# Mutating a nanobody against a Dabb family protein

Target, a Dabb family protein: MLRILCASTLAACAIGLAGCSTCPSSQTAPAPRPALISHIVLISLHDTGDIPSLIADSDRLLPFIPGVVAYAAGQHIDTGRPSVLTDYHVGLYIGFASVQDYAVYVDHPNHVELVETWRPRIASLRVWDVLDETP

Starting nanobody, numbered sequentially: QVQLQESGGGLVQAGGSLRLSCTYSGQLFILVPMGWFRQAPGKERETVATIGPGGRRIQYADAVKGRFTISRDNAKDTVYLEMNSLKPEDTAVYYCASDWDWFSIDDPANWGQGTQVTVSS

A model of the two together, with the target as the first chain:
């Protein structure tokens, strides 16, 4: 938000002319939908010292798989809200435009490498797949 | 919910061939990893071949490499096992299975009823 002192706009005044040479563009557009299928993975590790390495390997391997249209990886963050689960260390988000792209991802060598590298170090892995049904 | 149904078993002479089929009755077969397993009388069940949802990741037991071929037809929700150069040691009940744990391919969630393959010498 940039208010120039802007508010001064006020200014107004000046009034009559000023027109709004710096009016911000409207921000009414809805947020983009990230994917048809959102593949959400919550991971707990045996050793939390491995968190940076898991994120680095995920960042190196997953977003480059053909058909991935949205990607995020990061640590759990405690926002203080009671409904936030706290029994995981790393979250992965992978978005697909179709079921076919998801199937390609599952077998892709980059995905296989990540799974095989990290399987012995993962204490638990939970997956949520969400279909975007917005009109 | 998911039902797996094998077919194509039977009696065959050593050196012969059979083609097993397994139909999958669930939704989204294209996302489902599939496999063939076998169990001879008095023995533990063992993995024969597995195929990933994309059809790209295929694995075979050493005993069947070069003789057996796993494939899938996602339009027909079907997985196949082409068995060539059959040996008496291949005699077993063959099971189709799906949906195994990320941490183990020996623990599939869904199993078929099995089809008998008998190879006579």
């Amino acid at each position: 938000m940039l208010r120039i002192l802007c508010a001064s706009t006020l200014a107004a005044c000046a009034i009559g002319l000023a027109g709004c040479s710096t009016c911000p563009s409207s921000q009414t557009a809805p947020a983009p939908r990230p994917a048809l299928i959102s593949h959400i993975v919550l991971i707990s590790l045996h050793d939390t010292g491995d968190i940076p390495s898991l994120i680095a390997d995920s960042d190196r391997l997953l977003p480059f798989i053909p058909g991935v249209v949205a990607y995020a990886a990061g640590q759990h963050i405690d926002t203080g809200r009671p409904s936030v689960l706290t029994d995981y260390h790393v979250g992965l988000y992978i978005g697909f435009a179709s079921v076919q792209d998801y199937a390609v991802y599952v077998d892709h060598p980059n995905h296989v490498e990540l799974v095989e590298t990290w399987r012995p170090r993962i204490a638990s892995l939970r997956v949520w797949d969400v279909l975007d049904e917005t009109p | 919910q998911v039902q797996l149904q094998e077919s194509g078993g039977g009696l065959v002479q050593a050196g012969g061939s059979l083609r097993l089929s397994c139909t999958y009755s669930g939704q989204l077969f294209i996302l489902v990893p599939m496999g063939w397993f076998r169990q001879a009388p008095g023995k533990e069940r063992e993995t024969v071949a597995t195929i990933g949802p994309g059809g790209r990741r295929i694995q075979y037991a050493d005993a069947v490499k070069g003789r057996f071929t796993i494939s899938r037809d996602n339009a027909k929700d079907t997985v196949y096992l082409e068995m060539n150069s059959l040996k008496p040691e291949d005699t077993a009940v063959y099971y189709c299975a799906s949906d195994w744990d990320w941490f183990s391919i020996d623990d599939p969630a869904n199993w078929g009823q099995g089809t008998q393959v008998t190879v006579s010498s």

All structures and outcomes here are computed predictions, not laboratory measurements.

## L28T, P53S, R56T, I58T

Problem: In the binder's CDR1, L28 grazes target V99. In CDR2, P53 rests on target A103 and V106, R56 contacts target D107 and P109, and I58 has no steady partner. With these mutations, would predicted binding suffer?

Solution: Yes, severely, and no reliable pose emerges. Lost packing may contribute, but no single mutation can be blamed. The start remains the running best.

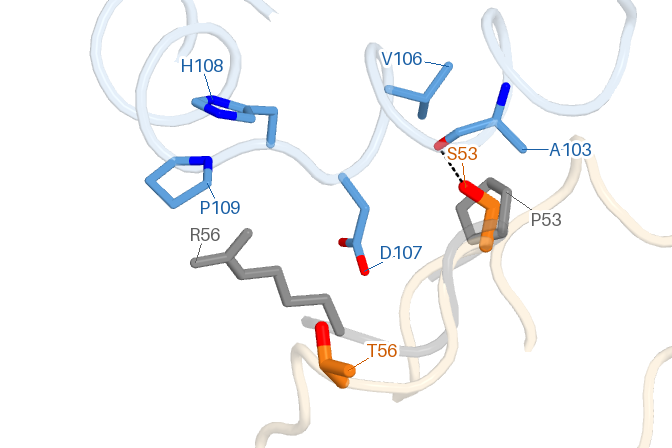
P53S and R56T (old side chains gray, new orange) beside target A103, V106, D107, H108 and P109 (blue). These views use one predicted model apiece and draw its polar contacts as dashes; the text goes by what most predictions agree on, which may be fewer bonds.

## G52P

Problem: G52 in CDR2 brushes target D107. Is the G52P variant predicted to bind more tightly than the running best?

Solution: No, about as tightly, so it is not kept. Proline packs against target D107, but binder G54 loses its backbone hydrogen bond there, perhaps cancelling the gain.

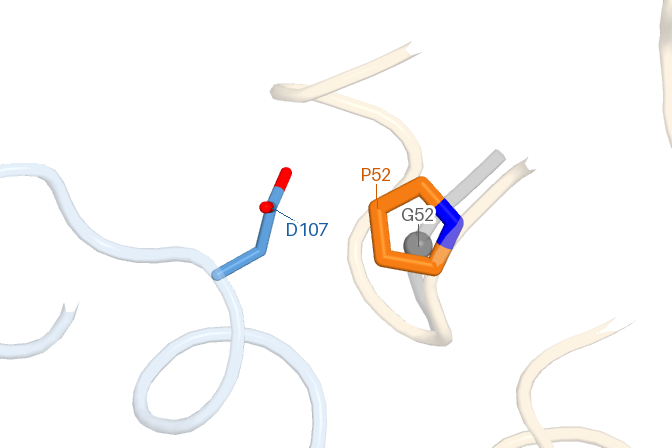
G52P beside target D107.

## P53R, R56I, R57Y, W102P

Problem: Binder P53 and R56 touch target A103, V106, D107 and P109. R57 contacts target D107 and V112 and salt-bridges E116, while CDR3's W102 meets target V115, R119 and L125. Characterise these mutations' predicted effect.

Solution: Very unfavourable, with no dependable pose. Losing the salt bridge or crowding position 53 could be responsible.

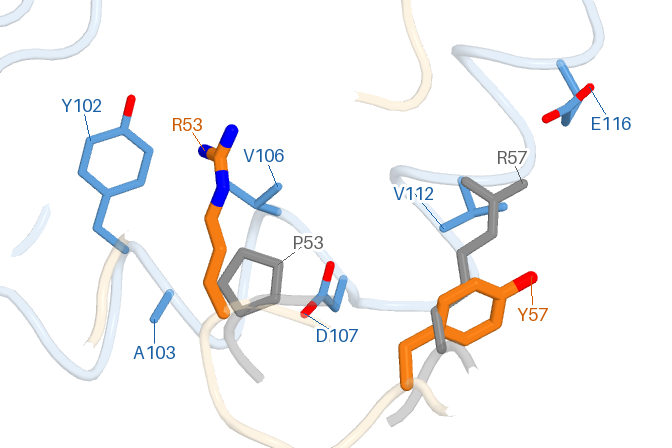
R57Y and P53R near target A103, V106, D107, V112 and E116.

## G52Y

Problem: Tyrosine replaces binder G52, which skims target D107. Where does predicted binding stand relative to the running best?

Solution: Roughly level, so glycine stays. Tyrosine lies against target D107, while binder R56 leaves target P109. Position 52 seems to accept bulk without benefiting.

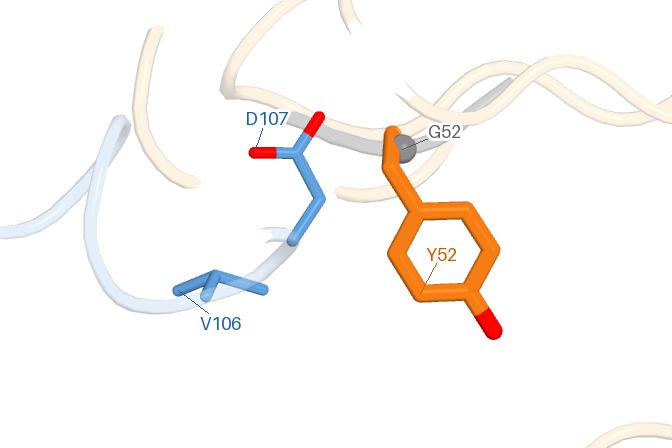
G52Y beside target V106 and D107.

## L31T

Problem: L31 in CDR1 nestles against V99, Y102 and A103 on a target helix. Can I order L31T without worrying about losing binding?

Solution: No, predicted binding drops sharply, leaving no reliable pose. Threonine is probably too short and polar for this hydrophobic patch.

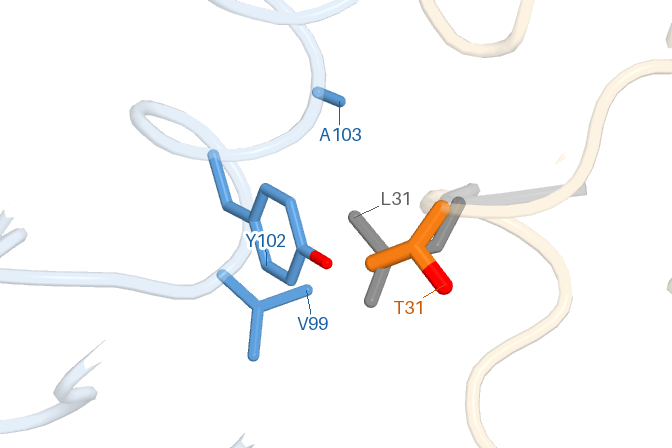
L31T beside target V99, Y102 and A103.

## G54T

Problem: G54 in CDR2 makes a backbone hydrogen bond to target D107. Does G54T tighten or loosen the modelled complex?

Solution: It tightens it, becoming the running best. Threonine keeps that bond, adds another to target D107 and packs against A103 and D107. Its hydroxyl and methyl apparently suit this mixed surface, outweighing the losses: binder I30 and P53 leave target A103, and binder R56 loses its backbone bond.

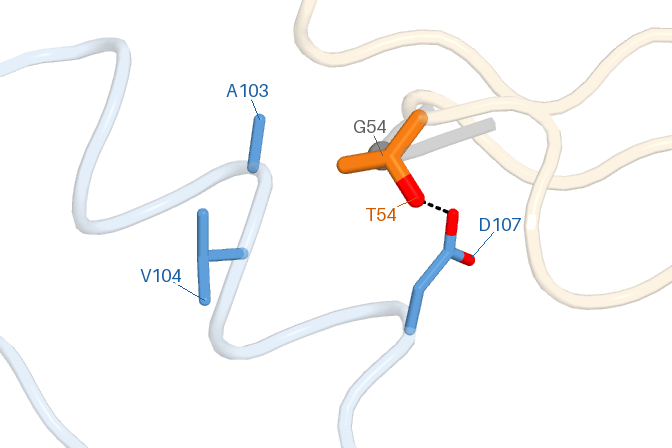
G54T beside target A103, V104 and D107.

## L31F, G55S

Problem: Binder L31 sits against target V99, Y102 and A103, and CDR2's G55 has a backbone hydrogen bond to target D107. With both mutations, would predicted binding suffer?

Solution: Yes, greatly, and the pose is uncertain. Phenylalanine is hydrophobic but may be the wrong shape, though G55S could also be responsible.

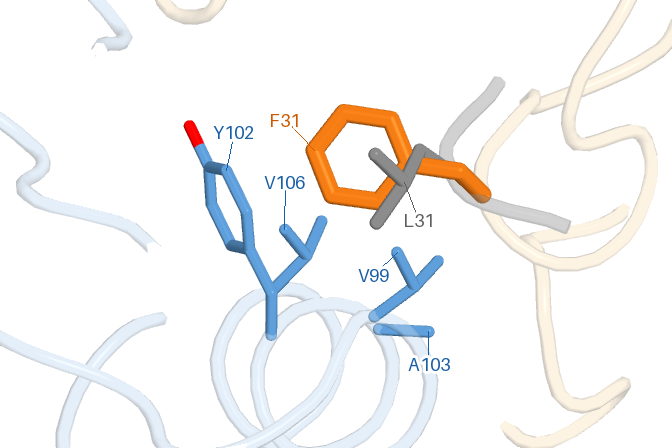
L31F beside target V99, Y102, A103 and V106.

## G52H, G55S, Q59H, F103T

Problem: Binder G52 and G55 touch target D107, Q59 has no steady contact, and CDR3's F103 covers target V115, I122 and L125. Is this variant predicted to bind more tightly than the running best?

Solution: No, far less tightly, with no trustworthy pose. Removing a large hydrophobic side chain at 103 is a plausible cause, though not isolated.

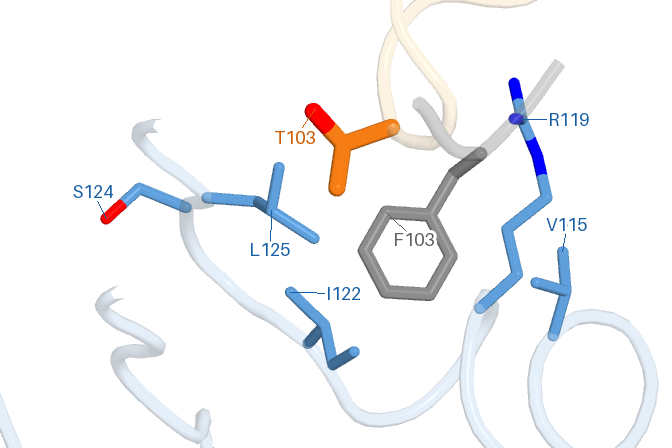
F103T, overlaid on the earlier pose, near target V115, I122 and L125.

## R56K, F103L

Problem: Binder R56 leans on target D107, and F103 on target V115, I122 and L125. Characterise the pair's predicted effect.

Solution: Favourable: predicted binding improves, and both carry forward. Lysine only grazes target D107, leucine packs against target I122 and S124, and binder G55 loses its backbone bond. Charge and hydrophobicity are preserved, but the contacts do not explain the gain.

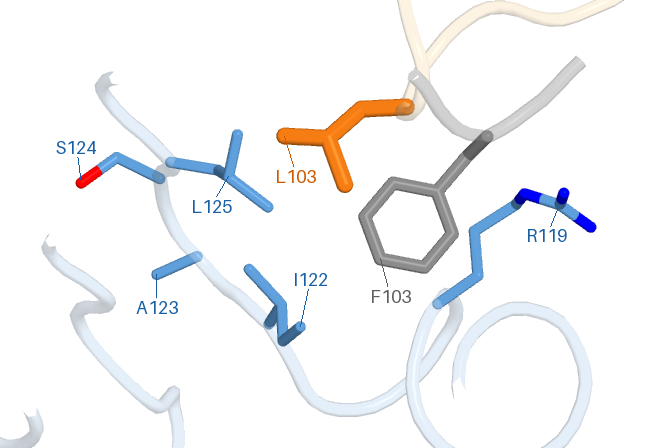
F103L near target I122, S124 and L125, with the old binder overlaid on the new pose.

## S104D

Problem: S104 in CDR3 has no lasting target contact. Where does S104D stand against the running best in predicted binding?

Solution: About level, and it is not adopted. Binder R57 gains packing against target D107, but the new aspartate finds no partner, which may explain its neutrality.

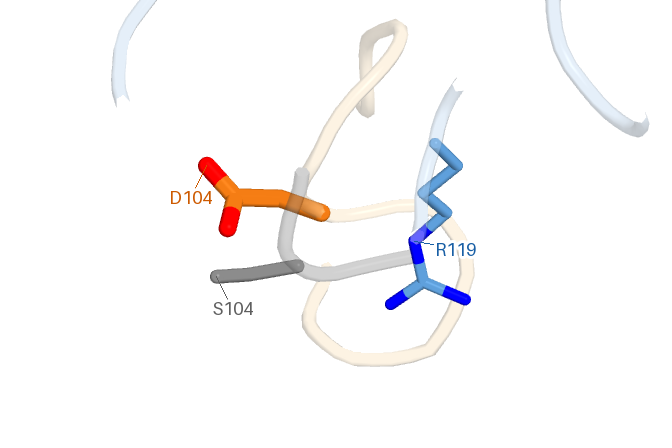
S104D near target R119.

## L31E, G52L

Problem: Binder L31 covers target V99, Y102 and A103, while G52 just reaches target D107. Can I order this pair without risking binding?

Solution: No, binding is expected to fall steeply, and no convincing pose appears. Since position 52 tolerates proline and tyrosine, a charge on the hydrophobic patch is the likelier cause.

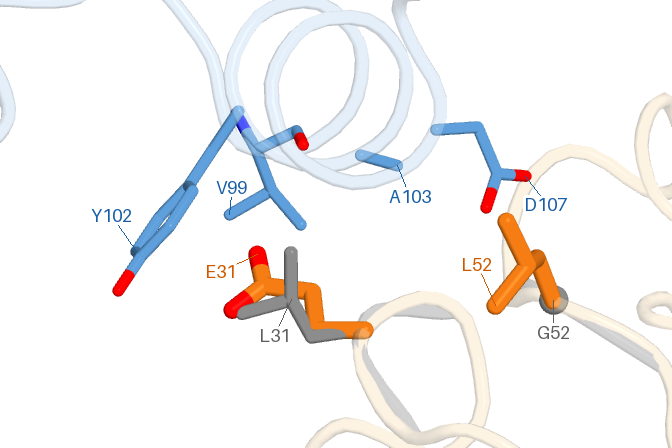
L31E and G52L, overlaid on the earlier pose, near target V99, Y102, A103 and D107.

## W102P, S104D, I105P, D107K

Problem: In CDR3, W102 packs against target V115, I122 and L125 and has a backbone hydrogen bond to target R119, which I105 also touches. S104 and the binder's own D107 lack steady contacts. Do these mutations tighten or loosen the modelled complex?

Solution: They tighten it, and all join the running best. P102 keeps the backbone bond but loses tryptophan's packing, P105 rests on target R119, and L103 gains target L125. Binder D104 and K107 remain unengaged. The prolines may stiffen the loop usefully, but the credit belongs to the group.

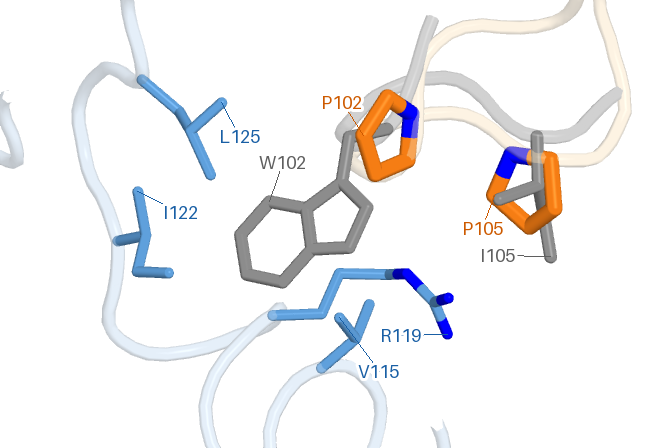
W102P and I105P beside target V115, R119, I122 and L125.

## L103T, P105L

Problem: Binder L103 contacts target R119, I122, S124 and L125, and P105 touches target R119. With these mutations, would predicted binding suffer?

Solution: Yes. Threonine merely brushes target A123, and binder P102 loses its backbone bond. L105 packs against target R119 and L125, and binder D106 salt-bridges R119, apparently too little compensation.

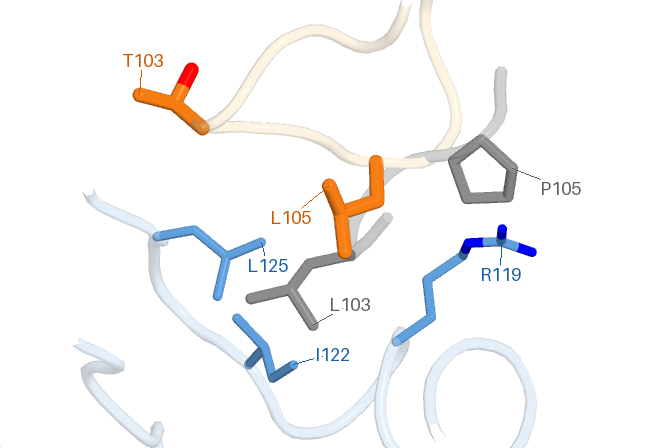
L103T and P105L near target R119, I122 and L125, with the old binder overlaid on the new pose.

## L28N, I58T, D101T, D104N

Problem: Binder L28 now packs against target V99, whereas binder I58, D101 and D104 have no steady partners. Is this variant predicted to bind more tightly than the running best?

Solution: No, much less tightly. None of the new residues holds a target contact. Losing hydrophobic packing at 28 may matter, as may altered loop shapes.

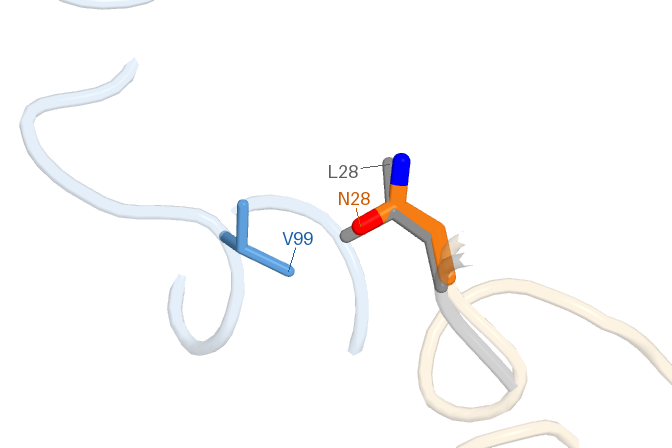
L28N near target V99.

## G55R

Problem: Binder G55 now only skims target D107. Characterise the predicted effect of G55R.

Solution: Unfavourable: predicted binding suffers. Despite its opposite charge, arginine scarcely touches target D107, and binder P53 loses target A103. The loop may need glycine's backbone freedom.

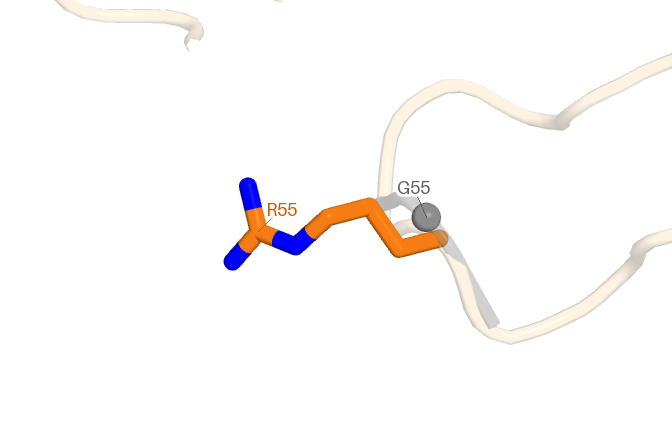
G55R, with no target residue close enough to draw.

## L31E

Problem: Glutamate replaces binder L31, which contacts target V99, Y102 and A103. Where does predicted binding stand relative to the running best?

Solution: Far behind, with no reliable pose. This mutation is damaging by itself, probably because burying a charge against nonpolar residues is costly.

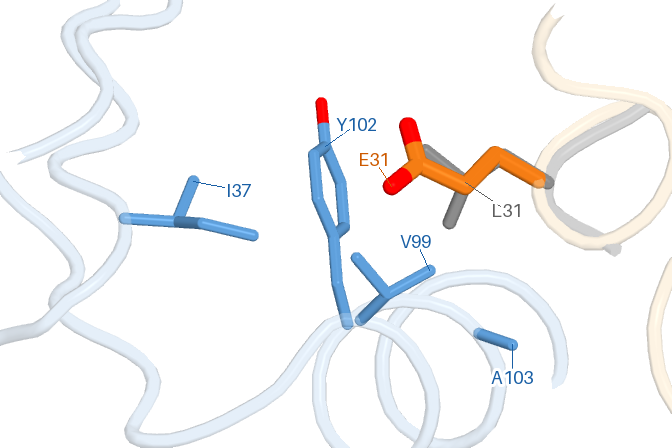
L31E, overlaid on the earlier pose, near target I37, V99, Y102 and A103.

## I30R, L31E

Problem: In CDR1, I30 touches target Q100, and L31 touches target V99, Y102 and A103. Can I order this pair without fear of losing binding?

Solution: No, predicted binding drops heavily, and the pose is unresolved. A neighbouring positive charge does not appear to rescue the glutamate.

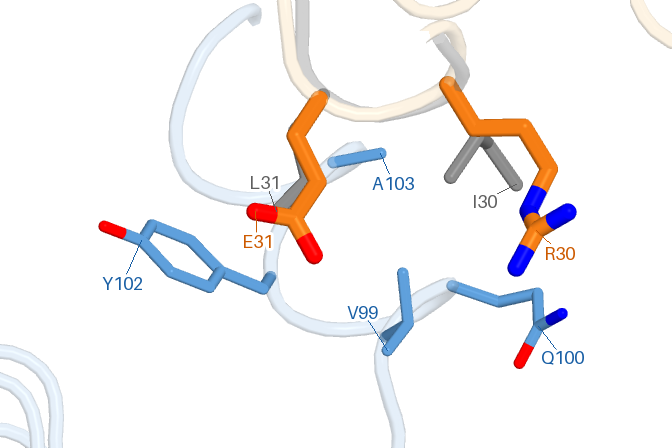
L31E and I30R, overlaid on the earlier pose, near target V99, Q100, Y102 and A103.

## What the target wants

The best design carries G54T, R56K, W102P, F103L, S104D, I105P and D107K. Its predicted binding is far better than the start's, with moderate confidence in the interface.

Final nanobody: QVQLQESGGGLVQAGGSLRLSCTYSGQLFILVPMGWFRQAPGKERETVATIGPTGKRIQYADAVKGRFTISRDNAKDTVYLEMNSLKPEDTAVYYCASDWDPLDPDKPANWGQGTQVTVSS

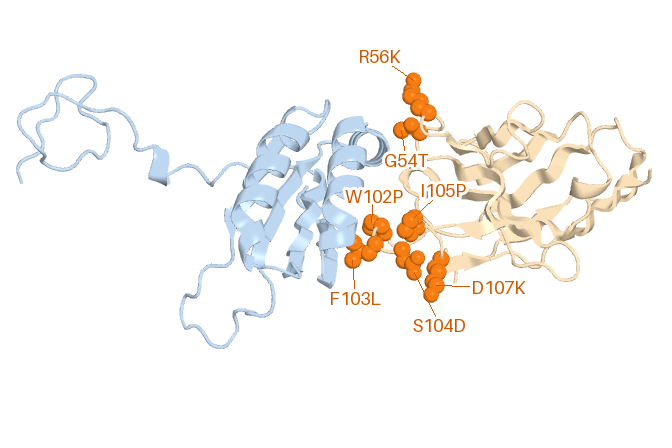
The final complex, with the target pale blue, the binder pale orange and mutated side chains as orange spheres.

In CDR1, the predictions favour leucine at 31 against target V99, Y102 and A103, flanked by hydrophobic L28 and I30. In CDR2, they favour a small hydrogen-bonding threonine at 54 facing target D107, alongside P53 on target A103 and V106 and positive R57 opposite target E116. In CDR3, they favour a combination: hydrophobic L103 against target I122, S124 and L125, with prolines at 102 and 105 meeting target R119.

They argue against polar or charged residues at binder position 31, arginine at 55 and, less certainly, polar replacements at 28 and 103, which appear only alongside other mutations. The single mutations tried at 52 and 104 make little predicted difference.